Interviewer: The target is a bacterial cytoplasmic protein, with this sequence: MQKINFHKNDNTEQKCEPDYITAHEYCMFNRRLLEHDKRCGCFHCLKVFDTKELEWVDFGLTALCPYCGIDAVIGESAGYPLTEEFLQKMRDYWFSY

The starting binder is an antibody Fv: VH: QVQLVQSGAEVKKPGSSVKVSCKASGGFFSNDLISWVRQAPGQGLEWMGWIMPIFGRKNYAQKFQGRVIITADESSNTAYMELNSLKSEDTAVYYCAKFVRRVTIKGDKTHYEDDEIWGQGTMVTVSS VL: DIVLTQTPLSLPVSLGDQASISCRSSQSLDDSDGETNLHWYLQKPGQSPKLLIYKVSNRFSGVPDRFSGSGSGTDFTLKISRVEAEDLGVYFCSQIDDDIEFTFGAGTKLELK

Predicted structure:
């Protein structure tokens, strides 16, 4: 089951959160962005793969990773690096205990 | 076991505004998307807009642009729909609704079943 | 803008009848990956709408197999093989696009003769 970290942006003077925090919203209701992408990455299992492999939830509007089953997928058009290093930073932040 | 509980019925005069509330039991999650839909008496359903409460991202139906304001308050777990410049044709039941997922585990893999939940509806009557 | 047109608007039946409800879209709803986000709801008097069929032909959990959906492109159909009393109410088709904008048909009232 996916765990969503509920970090509210309560630092009112900070307008630029780290990229690995701002990238998170692109894993939710992301059908529009992903339909034009060829590559995507999962920040839970760290795999990068072809968007044709995706599974879907939320009536086809949110992507699931086909390898780990978690809705932790961002696509290339989200504007963040699909590198193991970046996905690792996302995993460490969003899936930490 | 999430429920959406809406505020009570309202009677309003033309030209005034109404603000309907929708409280999510169990709070808001990052993947929540709260939609607002209305239904005039004897008529069909009409989508008004949605909000993702945690991120504040919104989308409004073209028909309601400029008249509708959808907001959320995380501290009270409540979404709001405000409709301004009311006319008699705005008389309707107003619903909030959201996607939910039912989770099951089969073997060592998580399975999701999609569902929707709806609030009970709020009757808004606009009359002079 | 997508418009969904339902026919008929009123469908009087006797219990045990077959029923057929049509939903026509102003534009093709076929997606590039073969997904068609067209759904059917039942609204009983005094209640919120309930999901019945999703993505054209998939029965939602707990929906009896007397309900079936079909169609593609612009033409979609909901069928009830044997109408029962609990099936009475208003049926809506709907679609959700990739921007999560909703469109609903005007509804079909299934009622006793």
């Amino acid at each position: 089951m996916q765990k969503i970290n509920f970090h509210k942006n309560d630092n009112t003077e900070q307008k630029c959160e780290p990229d690995y925090i701002t990238a998170h919203e692109y894993c939710m209701f992301n059908r529009r962005l992903l339909e034009h992408d060829k590559r995507c990455g999962c920040f839970h299992c760290l795999k990068v793969f072809d968007t044709k492999e995706l599974e879907w939830v939320d009536f086809g509007l949110t992507a699931l990773c086909p390898y780990c089953g978690i809705d932790a997928v961002i696509g290339e058009s989200a504007g963040y690096p699909l590198t193991e290093e970046f996905l690792q930073k996302m995993r460490d932040y969003w899936f930490s205990y | 076991q999430v429920q959406l509980v809406q505020s009570g019925a309202e009677v309003k005069k033309p030209g005034s505004s109404v603000k309907v509330s929708c409280k999510a039991s169990g709070g808001f999650f990052s993947n929540d998307l709260i939609s607002w839909v209305r239904q005039a008496p004897g008529q069909g359903l009409e989508w008004m807009g949605w909000i993702m409460p945690i991120f504040g991202r919104k989308n409004y139906a073209q028909k309601f642009q400029g008249r509708v304001i959808i907001t959320a308050d995380e501290s009270s777990n409540t979404a709001y729909m405000e409709l301004n410049s009311l006319k008699s044709e705005d008389t309707a039941v107003y619903y909030c609704a959201k996607f939910v997922r039912r989770v099951t585990i089969k073997g060592d893999k998580t399975h999701y079943e999609d569902d929707e939940i709806w609030g009970q509806g709020t009757m808004v009557t606009v009359s002079s | 803008d997508i418009v969904l047109t339902q026919t008929p608007l009123s469908l009087p039946v006797s219990l045990g009848d077959q029923a057929s409800i049509s939903c026509r879209s102003s534009q093709s709803l076929d997606d590039s990956d073969g997904e068609t986000n067209l759904h059917w709801y039942l609204q009983k008097p005094g209640q919120s709408p309930k999901l019945l069929i999703y993505k054209v032909s998939n029965r939602f959990s707990g929906v009896p197999d007397r309900f079936s959906g079909s169609g593609s492109g612009t033409d979609f159909t909901l069928k009830i093989s044997r109408v029962e009393a609990e099936d009475l109410g208003v049926y809506f088709c709907s679609q959700i696009d990739d921007d999560i904008e909703f469109t609903f048909g005007a509804g079909t009232k299934l009622e006793l003769k």

Where does it sit?

Designer: Across a helical region and neighboring loops. The target offers hydrophobic Met28, Phe29, Val57, Phe59 and Leu61, acidic Glu25, Glu35, Asp58 and Asp71, and basic Arg31 and Arg32. Binder residues carry H: or L: for the heavy or light chain, target residues have no prefix, and numbering is sequential along each chain. Every structure and binding outcome here comes from computation, not experiment.

Interviewer: Call the best design so far the template. How does binding shift, if at all, with H:Ser30Thr/H:Asp114Tyr?

Designer: Sharply downward, in the prediction. In the template, H:Ser30 touches Met28, while H:Asp114 in CDR-H3 lies against Val57, Asp58 and Phe59 and hydrogen-bonds to the backbone of the latter two. Tyrosine may not fit there, but the mutant has no reliable pose, and the two mutations cannot be separated.

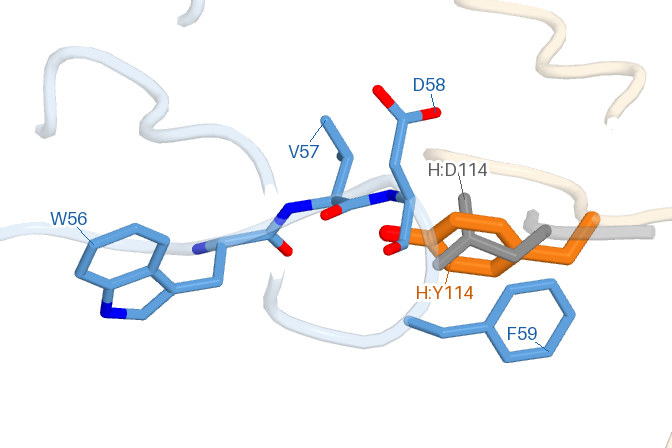
H:Asp114Tyr overlaid on the template's pose by Trp56, Val57, Asp58 and Phe59, with the old side chain gray, the new one orange and target residues blue. Throughout, dashed lines are the polar contacts of just the one model drawn; a bond that most other predictions lack is treated as absent in the text.

Interviewer: Would dropping H:Phe28Trp mean missing a better binder?

Designer: No, drop it; predicted binding declines steeply. This CDR-H1 phenylalanine has no lasting contact with the target, and the mutant cannot be placed with confidence, so contacts don't explain the loss. Perhaps the larger ring disturbs the loop.

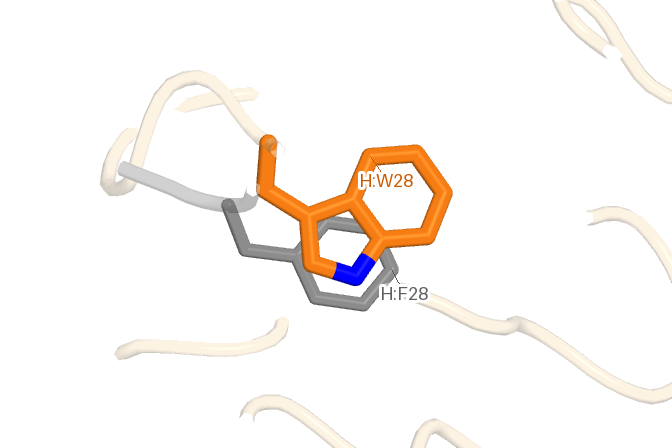
H:Phe28Trp overlaid on the template's pose, with no target residue close enough to draw.

Interviewer: True or false: H:Arg101Ser would outperform the template.

Designer: False, it is expected to underperform badly. This CDR-H3 arginine rests on Val57 and forms salt bridges with Asp58 and Asp71. Serine, short and neutral, only grazes Val57 and Asp58. The binder shifts, and H:Glu116 and L:Lys55 lose touch with Phe59. The missing charge pairing is the likely cause.

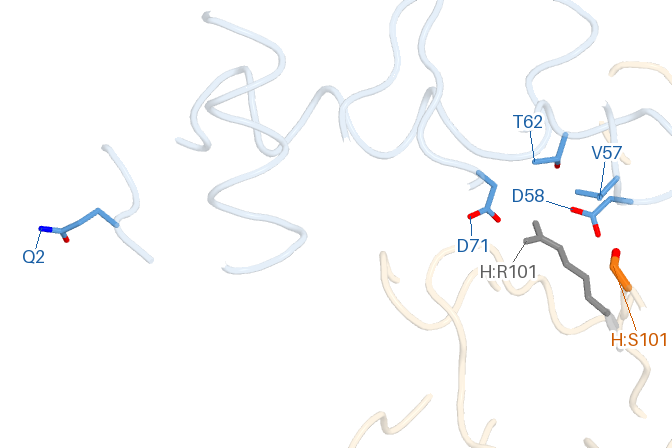
H:Arg101Ser with Val57, Asp58, Thr62 and Asp71.

Interviewer: Is the binder improved by H:Asp114Phe?

Designer: It appears not; modelled binding is far worse, with no dependable pose. This mutation stands alone, so the position itself matters. Although aspartate sits near the like-charged Asp58, its hydrogen bonds to the target backbone probably outweigh that repulsion, and a phenyl ring cannot make them.

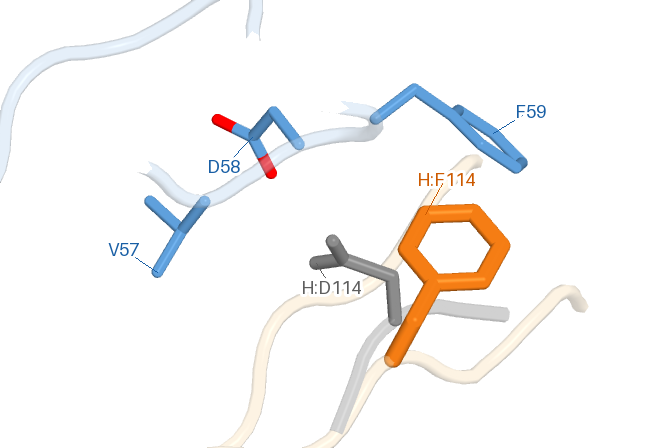
H:Asp114Phe with Val57, Asp58 and Phe59.

Interviewer: Can you tell me how binding shifts with H:Lys109Met?

Designer: It is predicted to shift downward. Neither side chain at this CDR-H3 position holds on to the target. Elsewhere, the salt bridge from H:Arg57 to Glu25 disappears, as do the contacts of H:Asn31 with Met28 and H:Glu116 with Phe59, though H:Phe55 gains His24. The effect seems indirect, perhaps through loop shape.

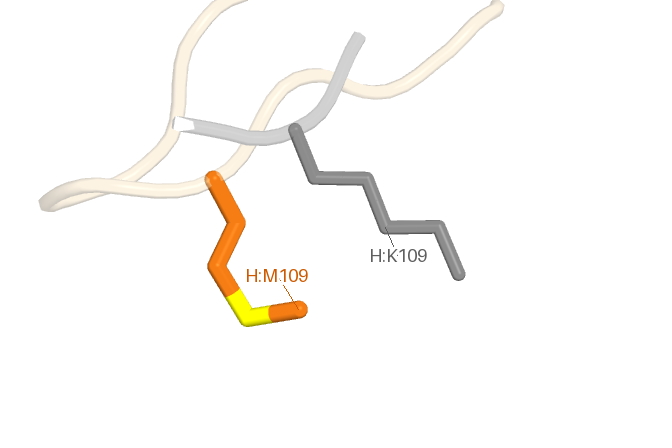
H:Lys109Met, with the template overlaid on the mutant's pose and no target residue near enough to draw.

Interviewer: I'm tempted to drop H:Asn31Ile/H:Asp114Gly. Would I miss a better binder?

Designer: No, computed binding falls a long way. H:Asn31 normally touches Met28, and glycine removes the side chain that grips the backbone of Asp58 and Phe59. No trustworthy pose emerges. Either mutation could contribute, but large and tiny replacements for H:Asp114 now accompany the same failure, which suggests that the lost carboxylate matters more than crowding.

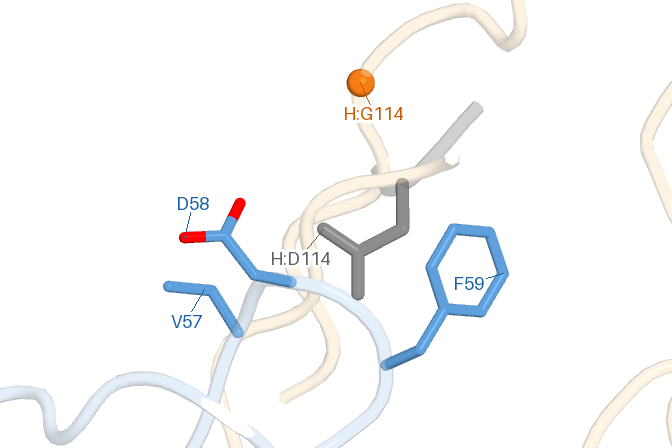
H:Asp114Gly overlaid on the template's pose by Val57, Asp58 and Phe59.

Interviewer: True or false: H:Leu33Lys would beat the template.

Designer: False, it is predicted to fall far behind. This CDR-H1 leucine lies against the ring of Phe29, and the mutant finds no convincing pose. Presumably a charged group is costly to bury at that hydrophobic contact.

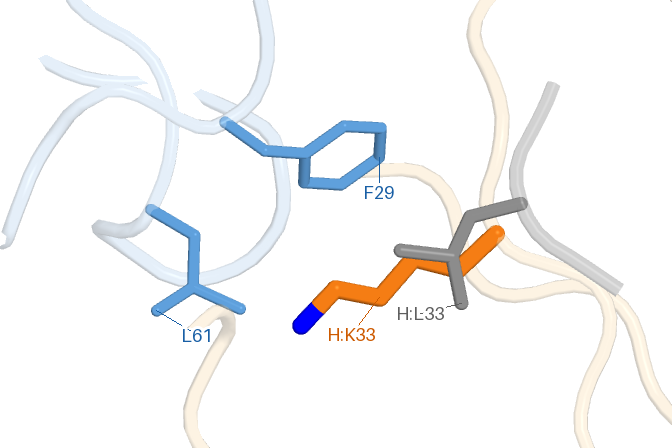
H:Leu33Lys overlaid on the template's pose by Phe29 and Leu61.

Interviewer: Does L:Asp98Tyr improve the binder?

Designer: It appears so; predicted binding improves, and this becomes the template. The CDR-L3 aspartate lies against Arg31 and Arg32 but also near the negative Glu35. Tyrosine contacts all three and hydrogen-bonds to Arg31. Relief of repulsion and a broader surface plausibly make up for L:Lys55 losing Phe59.

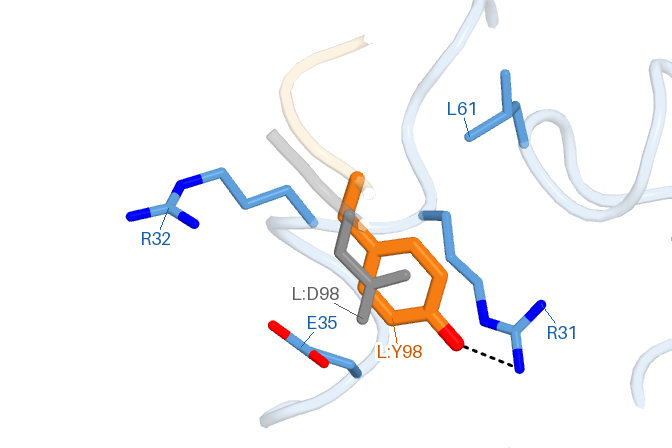
L:Asp98Tyr with Arg31, Arg32, Glu35 and Leu61.

Interviewer: Which way does binding move, if either, with H:Leu33Arg?

Designer: Far downward, by the prediction. Leucine's contact with Phe29 gives way to a complex with no reliable pose. Arginine and lysine are both long and positive, and both results fit a need for a compact nonpolar side chain here.

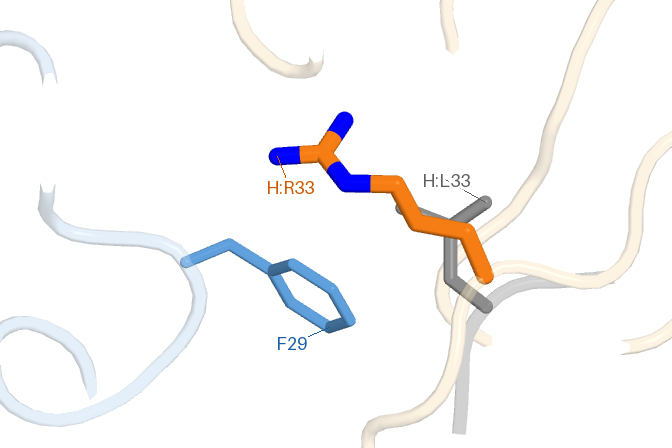
H:Leu33Arg overlaid on the template's pose by Phe29.

Interviewer: Would leaving out H:Arg101Glu/L:Tyr54Asn cost me a better binder?

Designer: No, leave it out; expected binding drops heavily. Glutamate still touches Val57, but it gives up the salt bridges and puts negative charge beside Asp58. The pose shifts, separating H:Asn31 from Met28 and H:Tyr112 from Leu64. Framework position L:54 only brushes Phe59 before and after, so I suspect the charge reversal, though it isn't isolated.

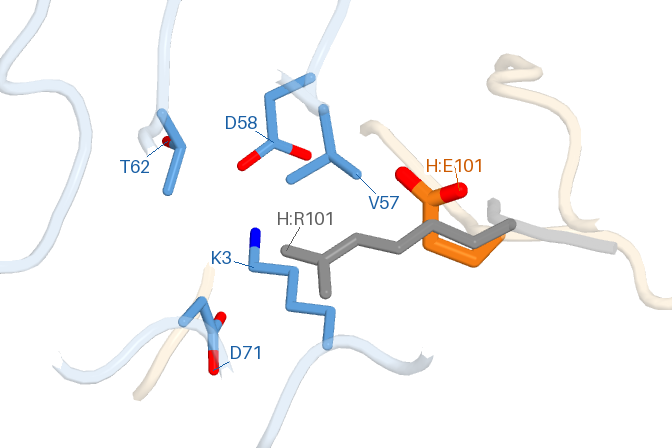
H:Arg101Glu with Lys3, Val57, Asp58 and Asp71.

Interviewer: True or false: H:Gly56Gln/L:Tyr54Val would outperform the template.

Designer: False, the two tie in the prediction, so the template stays. H:Gly56 in CDR-H2 skims Lys8, and glutamine finds no lasting partner. Valine sits more firmly against Phe59 than L:Tyr54 does. Both mutations may be harmless, or their effects may cancel.

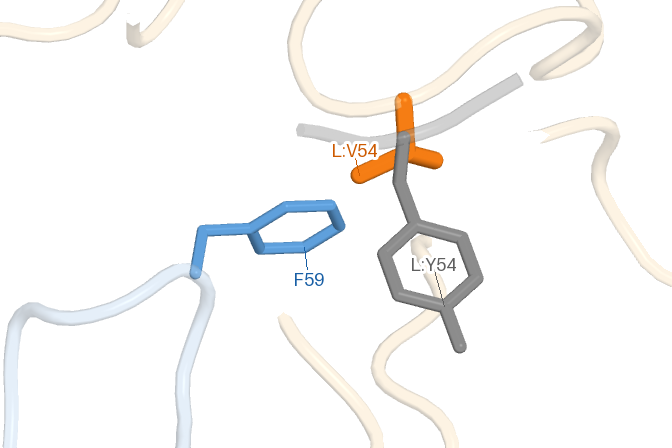
L:Tyr54Val with Phe59.

Interviewer: Is the binder improved by H:Met52Ile/H:Phe55His?

Designer: It appears so; modelled binding is better, and both CDR-H2 mutations join the template. Methionine touches Phe29, whereas the branched isoleucine covers Met28 too. Phenylalanine lies on Glu25 and Met28; histidine instead nestles against His24, Glu25 and Trp94, hydrogen-bonding to His24 and the Glu25 backbone. A ring with polar nitrogens seems to suit this partly polar patch.

The pose also shifts. H:Ile54 reaches Met28 and H:Arg57 bonds to the backbone of Met28 and Phe29, while L:Asp31 loses its salt bridge to Arg31. Neither mutation can take the credit alone.

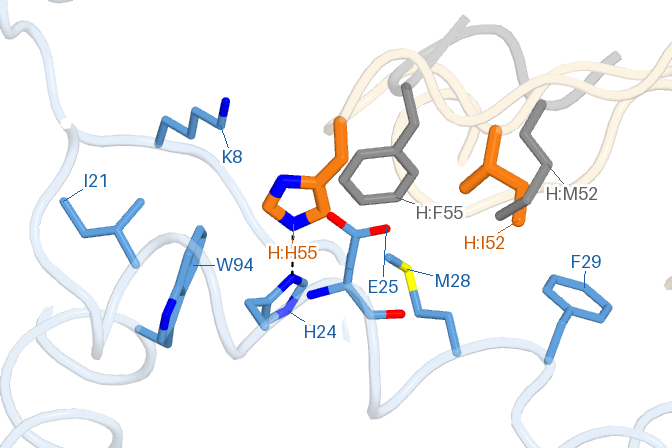
H:Met52Ile/H:Phe55His with His24, Glu25, Met28, Phe29 and Trp94.

Interviewer: How does binding shift, if at all, with H:Asn31Phe?

Designer: Predicted binding hardly shifts, and the template stays. In its current pose, H:Asn31 hydrogen-bonds with Lys3, Asn5 and the Phe6 backbone, and also touches Met28. Phenylalanine exchanges that network for contact with His24 and Met28. The nonpolar surface apparently compensates for the lost bonds.

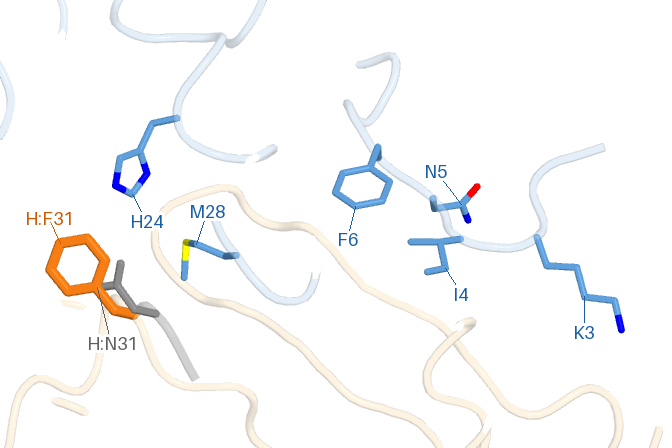
H:Asn31Phe with Lys3, Asn5, Phe6, His24 and Met28.

Interviewer: If I drop H:Asn31Phe/L:Asp31Leu, do I miss a better binder?

Designer: No, it is expected to bind about the same. Phenylalanine makes the same exchange as before. In CDR-L1, L:Asp31 has already lost its partner, and leucine finds none. L:His39 gains a contact with Phe59, without evident benefit.

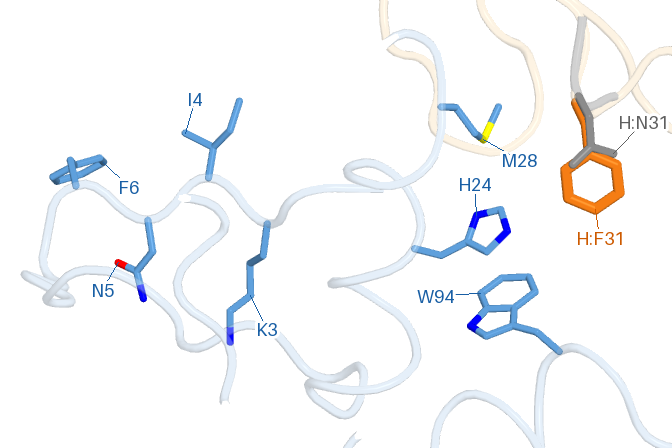
H:Asn31Phe in the double mutant, with Asn5, Phe6, His24, Met28 and Trp94.

Interviewer: True or false: H:Arg101Phe would bind better than the template.

Designer: False, its computed binding is far weaker. Arginine bridges to Asp58 and Asp71, despite now lying near the positive Lys3. Phenylalanine settles against Phe29, Asp58 and Phe59 in a shifted pose, where H:Phe99 loses Phe29 and Phe59. H:Arg102 picks up Asp71, but that seems a poor substitute for the original pairing.

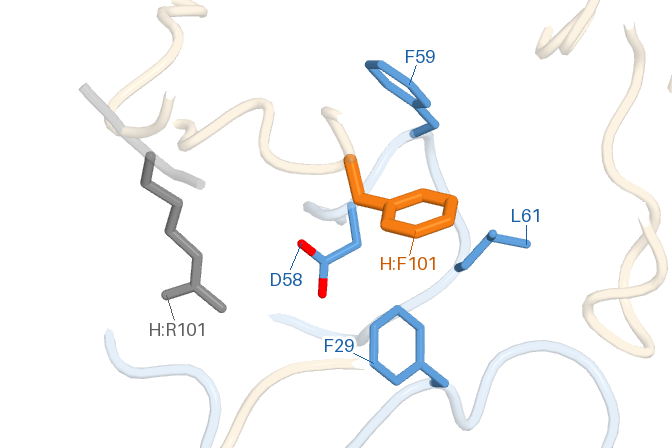
H:Arg101Phe by Phe29, Asp58, Phe59 and Leu61, with the template overlaid on the mutant's pose.

Interviewer: Is the binder improved by the reversion L:Tyr98Asp?

Designer: It appears not; predicted binding is about the same, so tyrosine stays. Aspartate keeps contact with Arg31 and Arg32, loses the hydrogen bond and the contact with Leu61, and again faces Glu35's charge. Those changes don't explain a tie. Tyrosine's earlier advantage may depend on the pose before the CDR-H2 mutations.

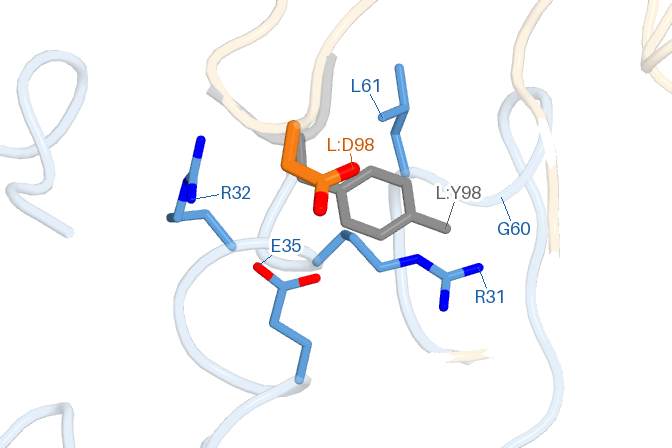
L:Tyr98Asp with Arg31, Arg32, Glu35 and Leu61.

Interviewer: What shift, if any, comes with H:Arg102Val/L:Ile100Pro?

Designer: A large downward one is predicted. H:Arg102 has no stable partner, whereas valine touches Phe59 and pairs backbone to backbone with Asp58 and Phe59. In CDR-L3, L:Ile100 spans Phe29 and Leu61, but proline keeps only Phe29. As the pose shifts, CDR-H3 gains further contacts, while H:Ile54 leaves Met28 and H:His55 and H:Arg57 lose bonds to the Glu25 and Phe29 backbones. The losses seem to outweigh the gains, though either mutation could be responsible.

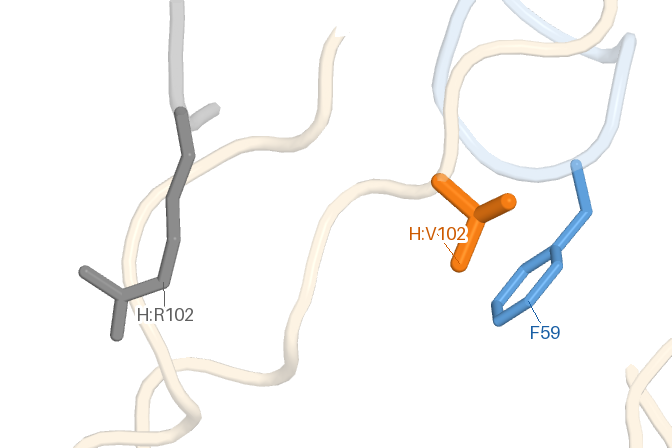
H:Arg102Val by Phe59, with the template overlaid on the mutant's pose.

Interviewer: Would setting aside L:Tyr54Ala/L:Tyr98Phe mean missing a better binder?

Designer: No, modelled binding declines greatly. Alanine still touches Phe59, as L:Tyr54 does in this template, but has less surface to offer. Phenylalanine keeps Arg32 and Leu61 while losing Glu35 and the hydrogen bond to Arg31. The binder shifts, and despite new CDR-H2 contacts, H:Leu33 and H:Ile52 come away from Phe29. Since aspartate is tolerated at L:98, I wouldn't blame the missing hydroxyl alone.

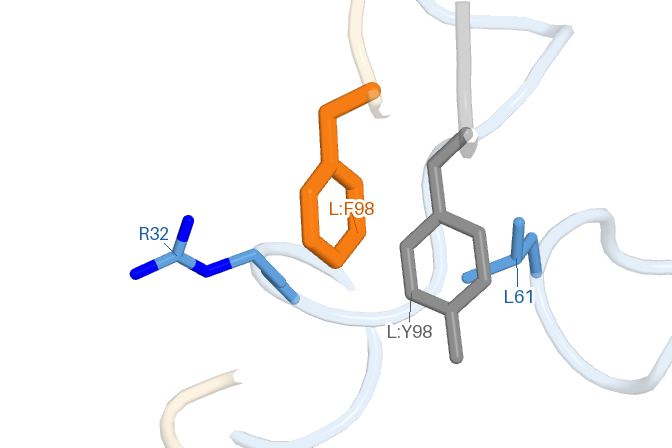
L:Tyr98Phe by Arg32 and Leu61, with the template overlaid on the mutant's pose.

Interviewer: Which design comes out best overall?

Designer: The one carrying H:Met52Ile/H:Phe55His/L:Asp98Tyr. It is predicted to bind far better than the start, with a confidently modelled interface. Its sequence is: VH: QVQLVQSGAEVKKPGSSVKVSCKASGGFFSNDLISWVRQAPGQGLEWMGWIIPIHGRKNYAQKFQGRVIITADESSNTAYMELNSLKSEDTAVYYCAKFVRRVTIKGDKTHYEDDEIWGQGTMVTVSS VL: DIVLTQTPLSLPVSLGDQASISCRSSQSLDDSDGETNLHWYLQKPGQSPKLLIYKVSNRFSGVPDRFSGSGSGTDFTLKISRVEAEDLGVYFCSQIDYDIEFTFGAGTKLELK

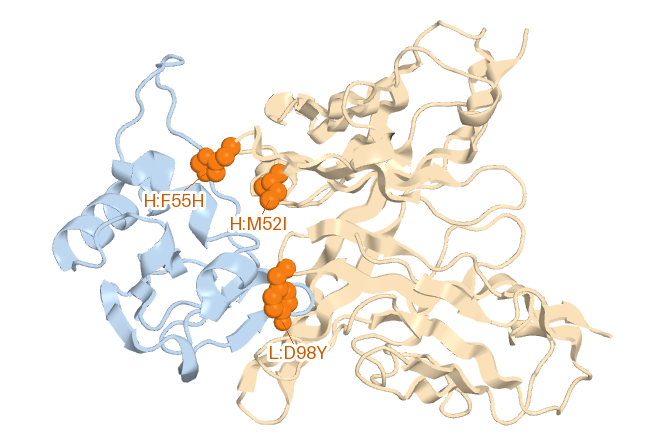
The final complex, with the target pale blue, the binder pale orange and side chains that differ from the start as orange spheres.

Interviewer: What does this target want from a binder?

Designer: In CDR-H3, the predictions favor H:Arg101 to pair with Asp58 and Asp71, and H:Asp114 to bond to the backbone of Asp58 and Phe59. Around them they favor nonpolar cover for Phe29, Phe59 and Leu61, supplied by H:Leu33, H:Phe99 and L:Ile100, though only the leucine is tested alone. In CDR-H2 they favor a combination: branched H:Ile52 over Met28 and Phe29, with the polar ring of H:His55 by His24, Glu25 and Trp94.

There is more freedom at H:31, which takes asparagine or phenylalanine, and at L:98, where tyrosine helps at first but later ties with aspartate. The predictions argue against positive charge at H:33, replacing H:Arg101 or H:Asp114, and assuming that a loop residue with no target contact is free to change.